# Reading a minibinder interface on a bacterial AMMECR1 protein

Let's begin with the surface our binder covers. The target, a bacterial AMMECR1 domain-containing protein, offers an exposed strand edge with hydrophobic side chains around it. Nearby lie a proline-containing loop and helical segments that carry both nonpolar and charged groups.

Here is the target sequence: MTLSPDQKKRLLEIARKSIEEYLATGKRLDFKEDDPQLTSISGAFVTLHKRQELRGCIGNITGEKPLFETIRDMAIASATGDPRFPAVTKEEFKEIDIEISVLTPLKRITGIDEFQLGIHGVLVKSGWNQGVFLPQVALETGWSKEEFLSQLCAHKAGLSPDAWKDPKTELYIFSALVFSENKP

And here is our starting minibinder, 65 residues long: GEVTPKHIFYVEYDGDKIIFTFFTKKGLEAYEIDFNENPEVRDKTPEEIFEYFKDDFDEKFEFPQ

Modelled complex:
Amino acid sequence: MTLSPDQKKRLLEIARKSIEEYLATGKRLDFKEDDPQLTSISGAFVTLHKRQELRGCIGNITGEKPLFETIRDMAIASATGDPRFPAVTKEEFKEIDIEISVLTPLKRITGIDEFQLGIHGVLVKSGWNQGVFLPQVALETGWSKEEFLSQLCAHKAGLSPDAWKDPKTELYIFSALVFSENKP
Amino acid sequence: GEVTPKHIFYVEYDGDKIIFTFFTKKGLEAYEIDFNENPEVRDKTPEEIFEYFKDDFDEKFEFPQ
Repeated sequence: MTLSPDQKKRLLEIARKSIEEYLATGKRLDFKEDDPQLTSISGAFVTLHKRQELRGCIGNITGEKPLFETIRDMAIASATGDPRFPAVTKEEFKEIDIEISVLTPLKRITGIDEFQLGIHGVLVKSGWNQGVFLPQVALETGWSKEEFLSQLCAHKAGLSPDAWKDPKTELYIFSALVFSENKP
Repeated sequence: GEVTPKHIFYVEYDGDKIIFTFFTKKGLEAYEIDFNENPEVRDKTPEEIFEYFKDDFDEKFEFPQ
């Protein structure tokens, strides 16, 4: 997946305007977009930083709506609905930088050599059980590749810790296209 | 101990679900809430959903201090 600089700028603008409107009126803006890249179905996260520190981050892994609508909704959720932080105020928002992460499509893999720790997220699936870790989980935990997969299986997917070794277990990787305000 | 927001590693939506990933005594563990099974929380924010299910999280997981 690729986005042009203008497409990235538009998504950042949608995120910022959505938060501004919601803080002012409590209402969600209804944007109109015809660009096929902005209307595609993709998972996305909106991350807010204040003075380079995390201030909120909510996202949708699989995306069910056009990308621009997911960004609008995740921007509002990150600003006002993240349980880890108080809601952003209108005055505080002037000090906040917006970052968007658009998830790439899932790619099924047949061996873990294709999985790059710290770059890829992983989705594991066996029957009705599944789980996902985002790429940043490796960076935050410091886990090895095998520990990452074992923790994913055991504690996110409800599988045995060794399930990722079973050829019947489905493994998928994905990554993120990351862009932020003032740093295209 | 009892769950607090500091135990949240991240919160994410996935289809008709919202998923809370917590720091627990066992590592990172997830709790999924399916909006089809819990329609009363469909329009709540993640923060409101966290508060709504707080007792369920405490029953399910062991949280560090």

The binder's first strand pairs with the target backbone at Gly59 and Ile61. Its third strand meets target His155 and Lys156, and its first helix rests against the target loop around Pro83. Every structure and binding effect we discuss is computed rather than measured, and may be mistaken. Each variant is made from the best design so far, which we'll call the incumbent, and compared with it.

## 1. Phe9 to Tyr and Glu12 to Ser

The binder bearing Phe9 to Tyr and Glu12 to Ser is predicted to underperform the incumbent. Both positions lie on its first strand. Serine gives up glutamate's salt bridge to target Lys156 and its contact with Phe45. The tyrosine hydrogen-bonds to that lysine, leaving target Val137 and Glu140, where phenylalanine rests. The lost charge pair is a plausible cause, but we can't separate the mutations.

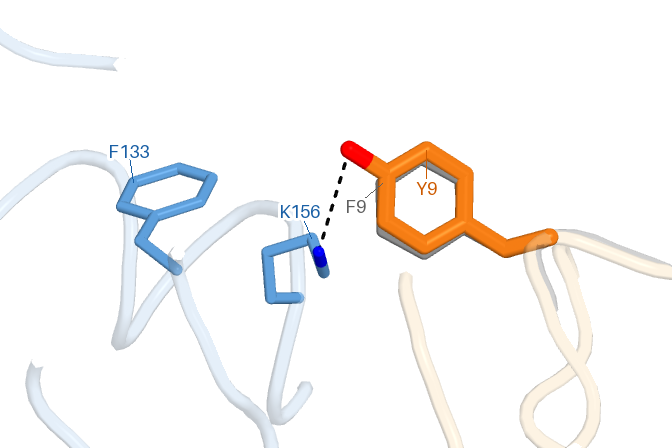
Phe9 to Tyr near target Phe133 and Lys156, with the old binder laid onto the new pose, the old side chain gray, the new one orange and target residues blue. Dashes in these pictures mark polar contacts in a single prediction; the description keeps to bonds found in a majority of the models.

## 2. Leu28 to Trp

Swapped into the incumbent, Leu28 to Trp severely impairs predicted binding. This leucine, on the binder's third strand, nestles against target Phe133 and Trp143. With tryptophan, the binder can't be placed reliably. The double ring may be too bulky, though we have no new contacts to check that against.

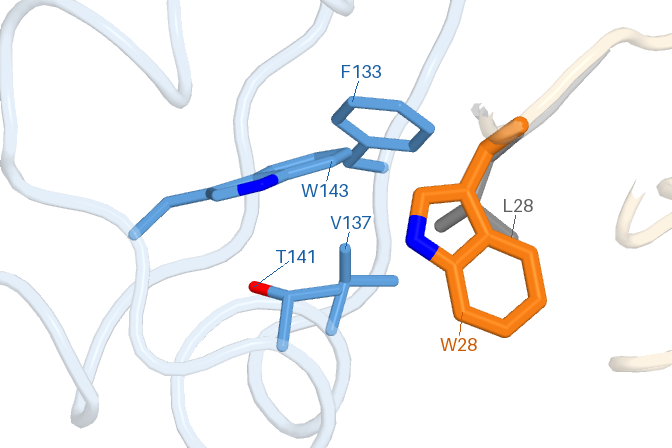
Leu28 to Trp, laid onto the earlier pose, with target Phe133, Val137, Thr141 and Trp143.

## 3. Leu28 to Trp and Glu29 to Leu

Next we assess Leu28 to Trp together with Glu29 to Leu, and this variant is modelled to bind far less strongly than the incumbent. The tryptophan lies against target Glu140 and Thr141, away from leucine's aromatic partners. Binder position 29 touches target His155 either way, while binder Phe9 loses target Val137. Trading hydrophobic neighbours for polar ones probably hurts, and the second mutation offers no rescue.

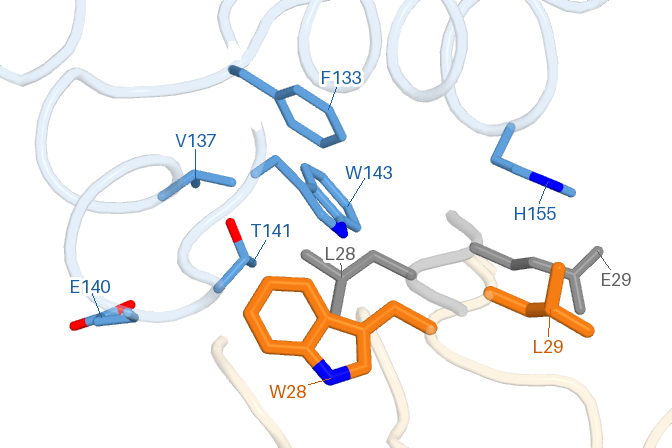
Leu28 to Trp and Glu29 to Leu, with target Phe133, Glu140, Thr141, Trp143 and His155.

## 4. Phe50 to Leu

Here's what Phe50 to Leu does to this binder: it sharply lowers predicted affinity. From the binder's first helix, phenylalanine leans on target Pro83, which leucine only grazes. In the same helix, Pro46 loses its packing against target Ile58, as does Glu47 against target Gly81. Aromatic faces sit well on proline rings, so this pairing may help seat the whole helix.

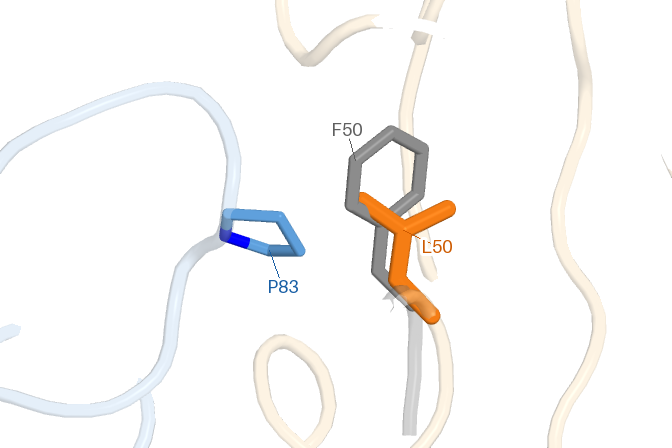
Phe50 to Leu beside target Pro83.

## 5. Phe9 to Tyr and Tyr10 to Met

With Phe9 to Tyr and Tyr10 to Met, binding is expected to increase relative to the incumbent. Binder Tyr9 keeps the backbone hydrogen bond to target Arg84 and the packing against Val137 and Glu140, and adds a hydrogen bond to that glutamate. Next along the strand, Met10 retains target Leu134 but lets go of Val137. Binder Asp14 also gains a hydrogen bond to target Gln130.

A hydroxyl meeting a carboxylate is an attractive explanation, although methionine could contribute too. Notice that the same tyrosine finds a different partner in the first variant, so context seems to matter. We carry both mutations forward.

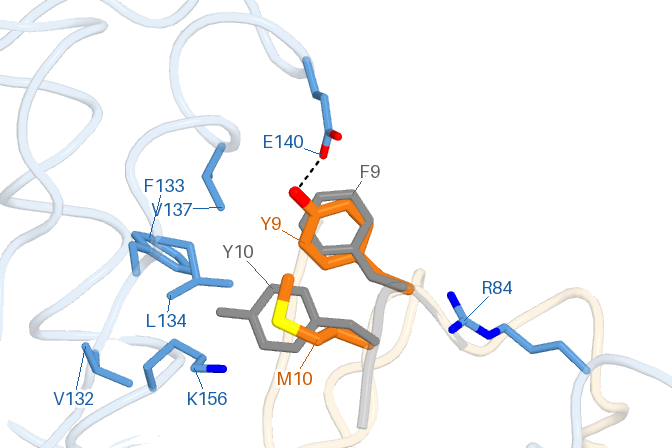
Phe9 to Tyr and Tyr10 to Met, with target Arg84, Leu134, Val137 and Glu140.

## 6. Leu28 to Tyr

The binder bearing Leu28 to Tyr falls far short of the new incumbent in predicted binding. Leucine here rests against target Trp143, and the tyrosine variant yields no trustworthy pose. As with tryptophan, we can only suspect that a large, rigid ring fits poorly.

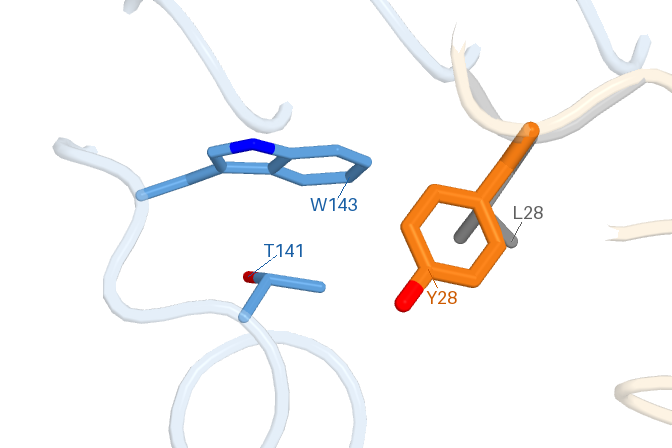
Leu28 to Tyr, laid onto the earlier pose, with target Thr141 and Trp143.

## 7. Leu28 to Phe and Pro46 to Ile

Introduced into the incumbent, Leu28 to Phe and Pro46 to Ile greatly weaken computed binding. Phenylalanine keeps target Trp143 and adds Phe133, Val137 and Thr141. In the binder's helix, isoleucine keeps target Ile58 but exchanges Gly81 for Pro83. Meanwhile binder Val11 loses target Ile58 and Pro83, and binder Asp14 loses target Ile61. The local gains may come at the first strand's expense, and either mutation could be responsible.

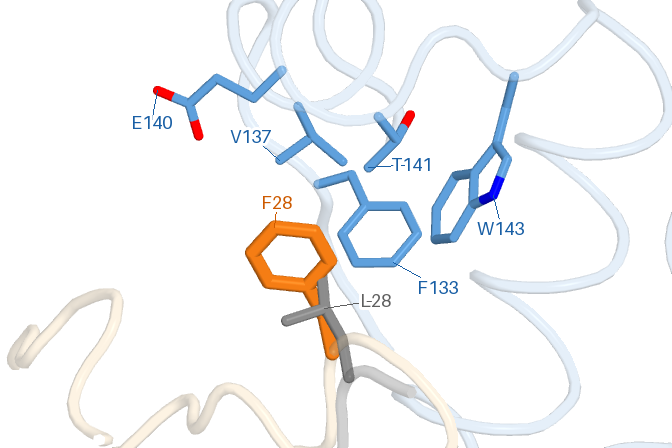
Leu28 to Phe among target Phe133, Val137, Thr141 and Trp143.

## 8. Tyr9 to Pro and Val11 to Ile

When we assess Tyr9 to Pro with Val11 to Ile, predicted binding is much weaker than the incumbent's. Before the change, binder Tyr9 hydrogen-bonds to target Arg84 and Glu140, and binder Val11 touches target Ile58 and Pro83. Afterward, no dependable pose emerges. Proline removes both the phenol ring and the backbone NH, so it may disrupt the strand, though the larger isoleucine could also crowd its site.

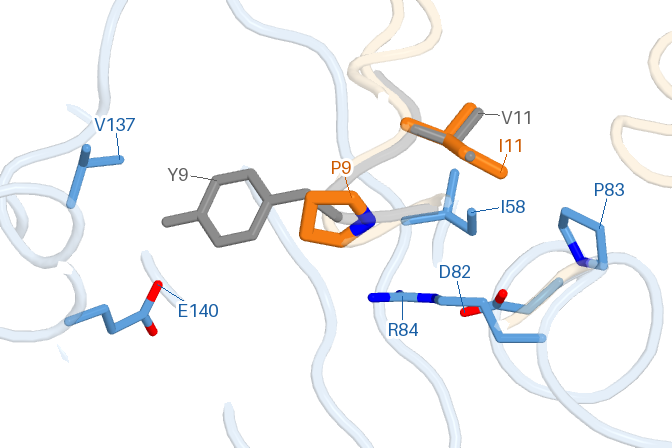
Tyr9 to Pro and Val11 to Ile, laid onto the earlier pose, with target Ile58, Pro83, Arg84 and Glu140.

## 9. Leu28 to Pro

What does Leu28 to Pro do? It lowers expected affinity steeply. We start from leucine against target Trp143 and end with a binder whose placement is uncertain. Bulk is an unlikely explanation this time; more plausibly, proline's constrained backbone suits the third strand poorly.

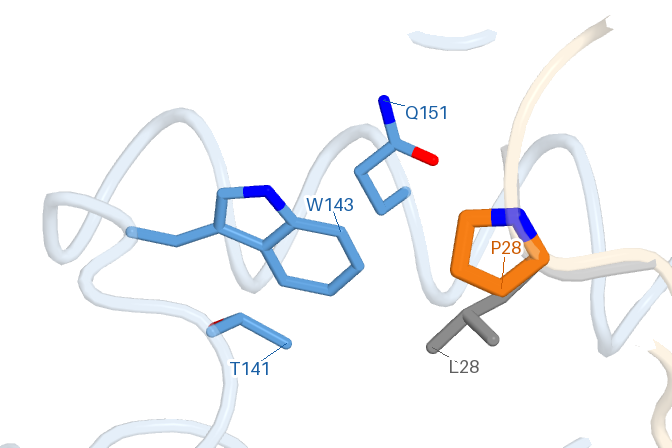
Leu28 to Pro, laid onto the earlier pose, with target Thr141, Trp143 and Gln151.

## 10. Glu47 to Arg

Once we change Glu47 to Arg, binding is expected to rise far above the incumbent's. Glutamate, in the binder's first helix, already makes a backbone hydrogen bond with target Gly81 and touches Pro83. Arginine keeps both and adds hydrogen bonds to the target backbone at Thr80, Asp82 and Phe85.

Why might that suit this loop? Backbone carbonyls need hydrogen-bond donors. A carboxylate has none to offer, whereas arginine presents a fan of them on a long arm. Because the mutation comes alone, we can credit it, and it joins the incumbent.

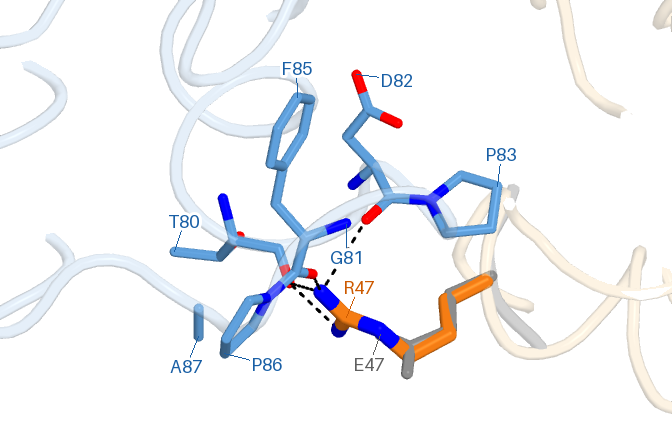
Glu47 to Arg beside target Thr80, Gly81, Asp82, Pro83 and Phe85.

## 11. Pro5 to Glu and Leu28 to Gly

The binder bearing Pro5 to Glu and Leu28 to Gly is predicted to do worse than the incumbent. Position 5, in a binder loop, only brushes target Pro83 and Arg84 in either form. Glycine gives up target Trp143, and the pose shifts: binder Tyr9 leaves target Val137 and Glu140 for Lys156, while binder Ala30 pairs with the backbone of target Trp128. Perhaps leucine helps hold the binder's orientation, though this pair doesn't isolate it.

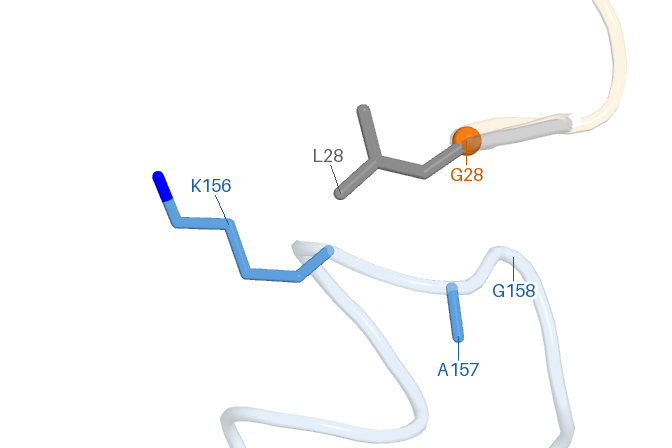
Leu28 to Gly, with the old binder laid onto the new pose, near target Lys156, Ala157 and Gly158.

## 12. Ile8 to Arg

Placed in the incumbent, Ile8 to Arg badly impairs modelled binding. Isoleucine sits just before the binder's first strand, against target Pro83 and Arg84. The variant has no convincing pose, so we can only infer that replacing compact hydrophobic packing with a positive charge beside the target's arginine is unfavorable.

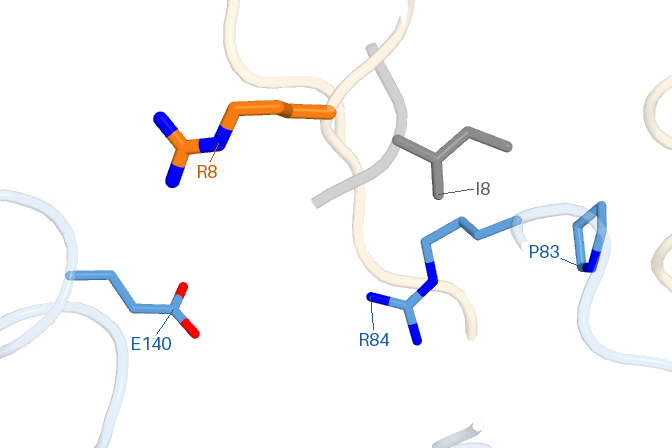
Ile8 to Arg with target Pro83, Arg84 and Glu140.

## 13. Phe20 to Val and Arg47 to Glu

Now we assess Phe20 to Val with Arg47 to Glu, and the variant is computed to bind far less strongly than the incumbent. Glutamate forfeits the hydrogen bonds to target Thr80, Asp82 and Phe85, which probably explains much of the drop, given the tenth variant. On the binder's second strand, valine loses only a faint contact with target Pro83, although it might also loosen the binder's own fold.

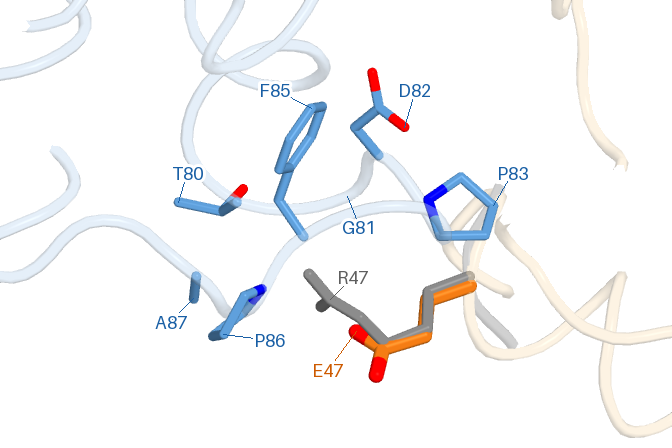
Arg47 to Glu beside target Thr80, Gly81, Asp82, Pro83 and Phe85.

## 14. Leu28 to Ala and Arg47 to Tyr

Here's what Leu28 to Ala and Arg47 to Tyr do together: they greatly reduce predicted affinity. Alanine scarcely reaches leucine's partner, target Trp143. Tyrosine keeps the backbone bond to target Gly81 and the contact with Pro83, but lacks arginine's other hydrogen bonds to the loop. Both losses could matter.

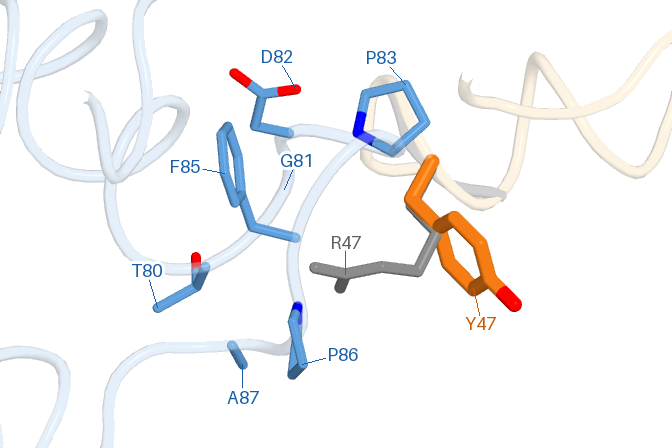
Arg47 to Tyr beside target Thr80, Gly81, Asp82, Pro83 and Phe85.

## 15. Asp14 to Leu and Ala30 to Gly

With Asp14 to Leu and Ala30 to Gly, we expect binding to increase over the incumbent. At the end of the binder's first strand, leucine surrenders aspartate's hydrogen bond to target Thr62, keeps Ile61 and reaches Leu123. On the third strand, glycine preserves the backbone bond with target His155 but no longer touches Lys156. A close approach of like charges, binder Asp16 and target Glu64, also disappears.

Better hydrophobic coverage and less repulsion may both help, though neither mutation is tested alone. We carry the pair forward.

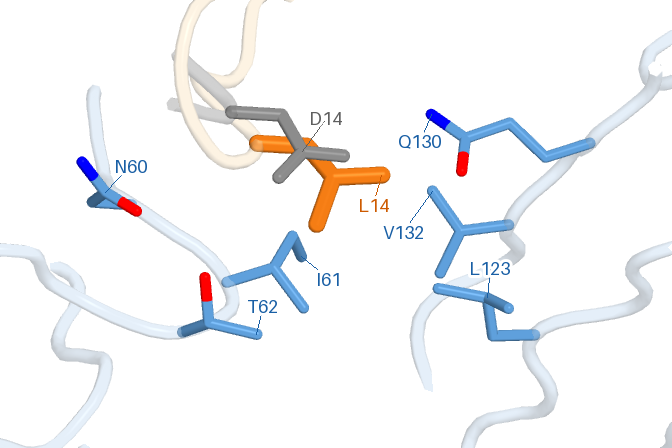
Asp14 to Leu among target Ile61, Thr62, Leu123 and Gln130.

## 16. Ile8 to Val and Tyr9 to Arg

The binder bearing Ile8 to Val and Tyr9 to Arg is predicted to perform much like the incumbent. The shorter valine keeps target Arg84 but loses Pro83. Arginine retains the backbone bond to target Arg84 and replaces tyrosine's packing and side-chain hydrogen bond with a salt bridge to target Glu140. However, it also brings its positive charge near that same Arg84. Gains and costs may cancel, and the incumbent stays.

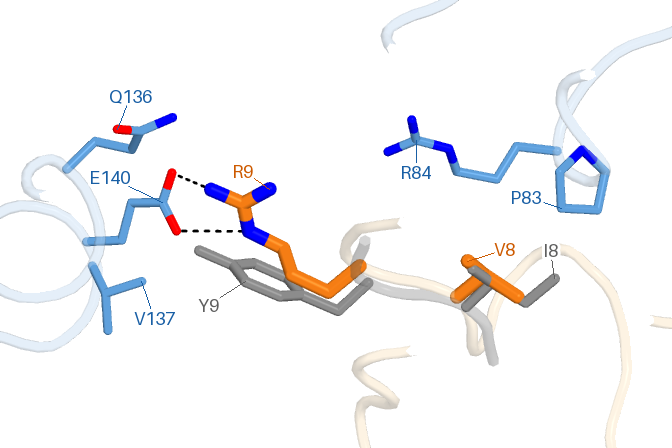
Ile8 to Val and Tyr9 to Arg, with target Pro83, Arg84, Val137 and Glu140.

## 17. Lys17 to Ala

Swapped into the incumbent, Lys17 to Ala leaves predicted binding essentially unaltered. This second-strand lysine only skims target Gln130, and alanine makes no lasting contact. There seems to be little at stake here, and the mutation isn't kept.

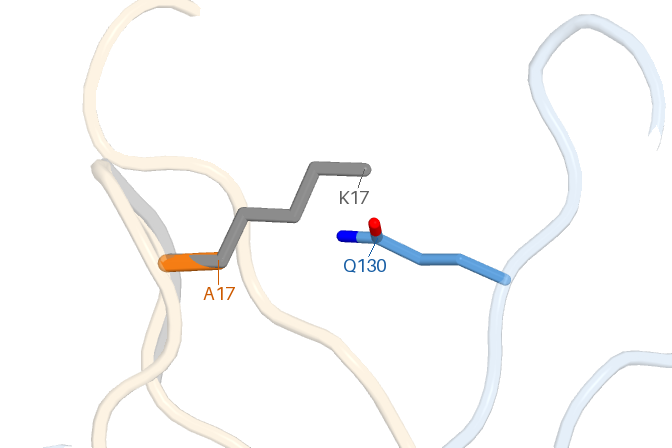
Lys17 to Ala near target Gln130.

## 18. Leu14 to Phe and Phe20 to Ile

We assess Leu14 to Phe with Phe20 to Ile, and the variant is modelled to bind about as strongly as the incumbent. Phenylalanine at 14 keeps leucine's partners, target Ile61 and Leu123, and adds Thr62. Isoleucine at 20 drops a marginal contact with target Pro83. The patch appears to accept either hydrophobic residue at 14, unless the mutations offset each other. The incumbent stands.

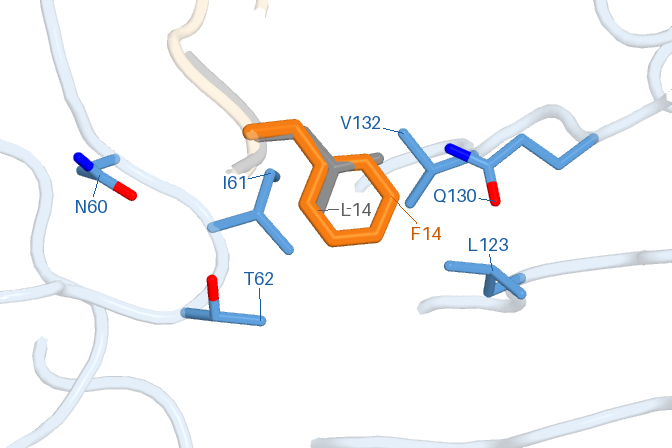
Leu14 to Phe among target Ile61, Thr62 and Leu123.

## What this target wants

The best design overall is variant 15, predicted to bind far better than the start. It carries Phe9 to Tyr, Tyr10 to Met, Asp14 to Leu, Ala30 to Gly and Glu47 to Arg.

Here is its sequence: GEVTPKHIYMVEYLGDKIIFTFFTKKGLEGYEIDFNENPEVRDKTPREIFEYFKDDFDEKFEFPQ

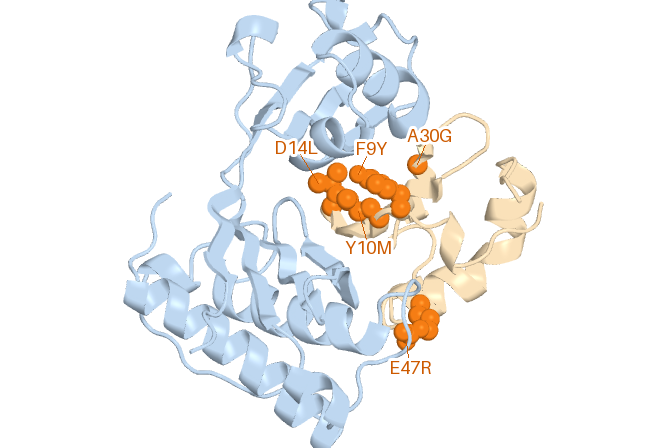
The whole final complex, with the target pale blue, the binder pale orange and side chains that differ from the start as orange spheres.

The predictions favor a first strand that pairs with the target's edge through binder Tyr13 and offers hydrophobic side chains at 8, 10, 11 and 14. Along it, they favor a hydrogen-bond donor at 9 for target Glu140 and an acid at 12 for target Lys156, although that evidence comes from paired mutations. On the third strand, position 30 holds target His155 through its backbone alone.

The clearest preferences lie at the target's Pro83 loop: arginine at binder position 47 to bond with the backbone, an aromatic ring at 50 to cover the proline, and a compact nonpolar residue at 8. Leucine is also preferred at 28. Every variant replacing it fares worse, yet it has no steady target contact in the final model, so contacts don't fully explain its role.

As for what to avoid, the predictions argue against proline in the contacting strands, large rings or tiny side chains at 28, arginine at 8, and giving up either the ring at 50 or the arginine at 47.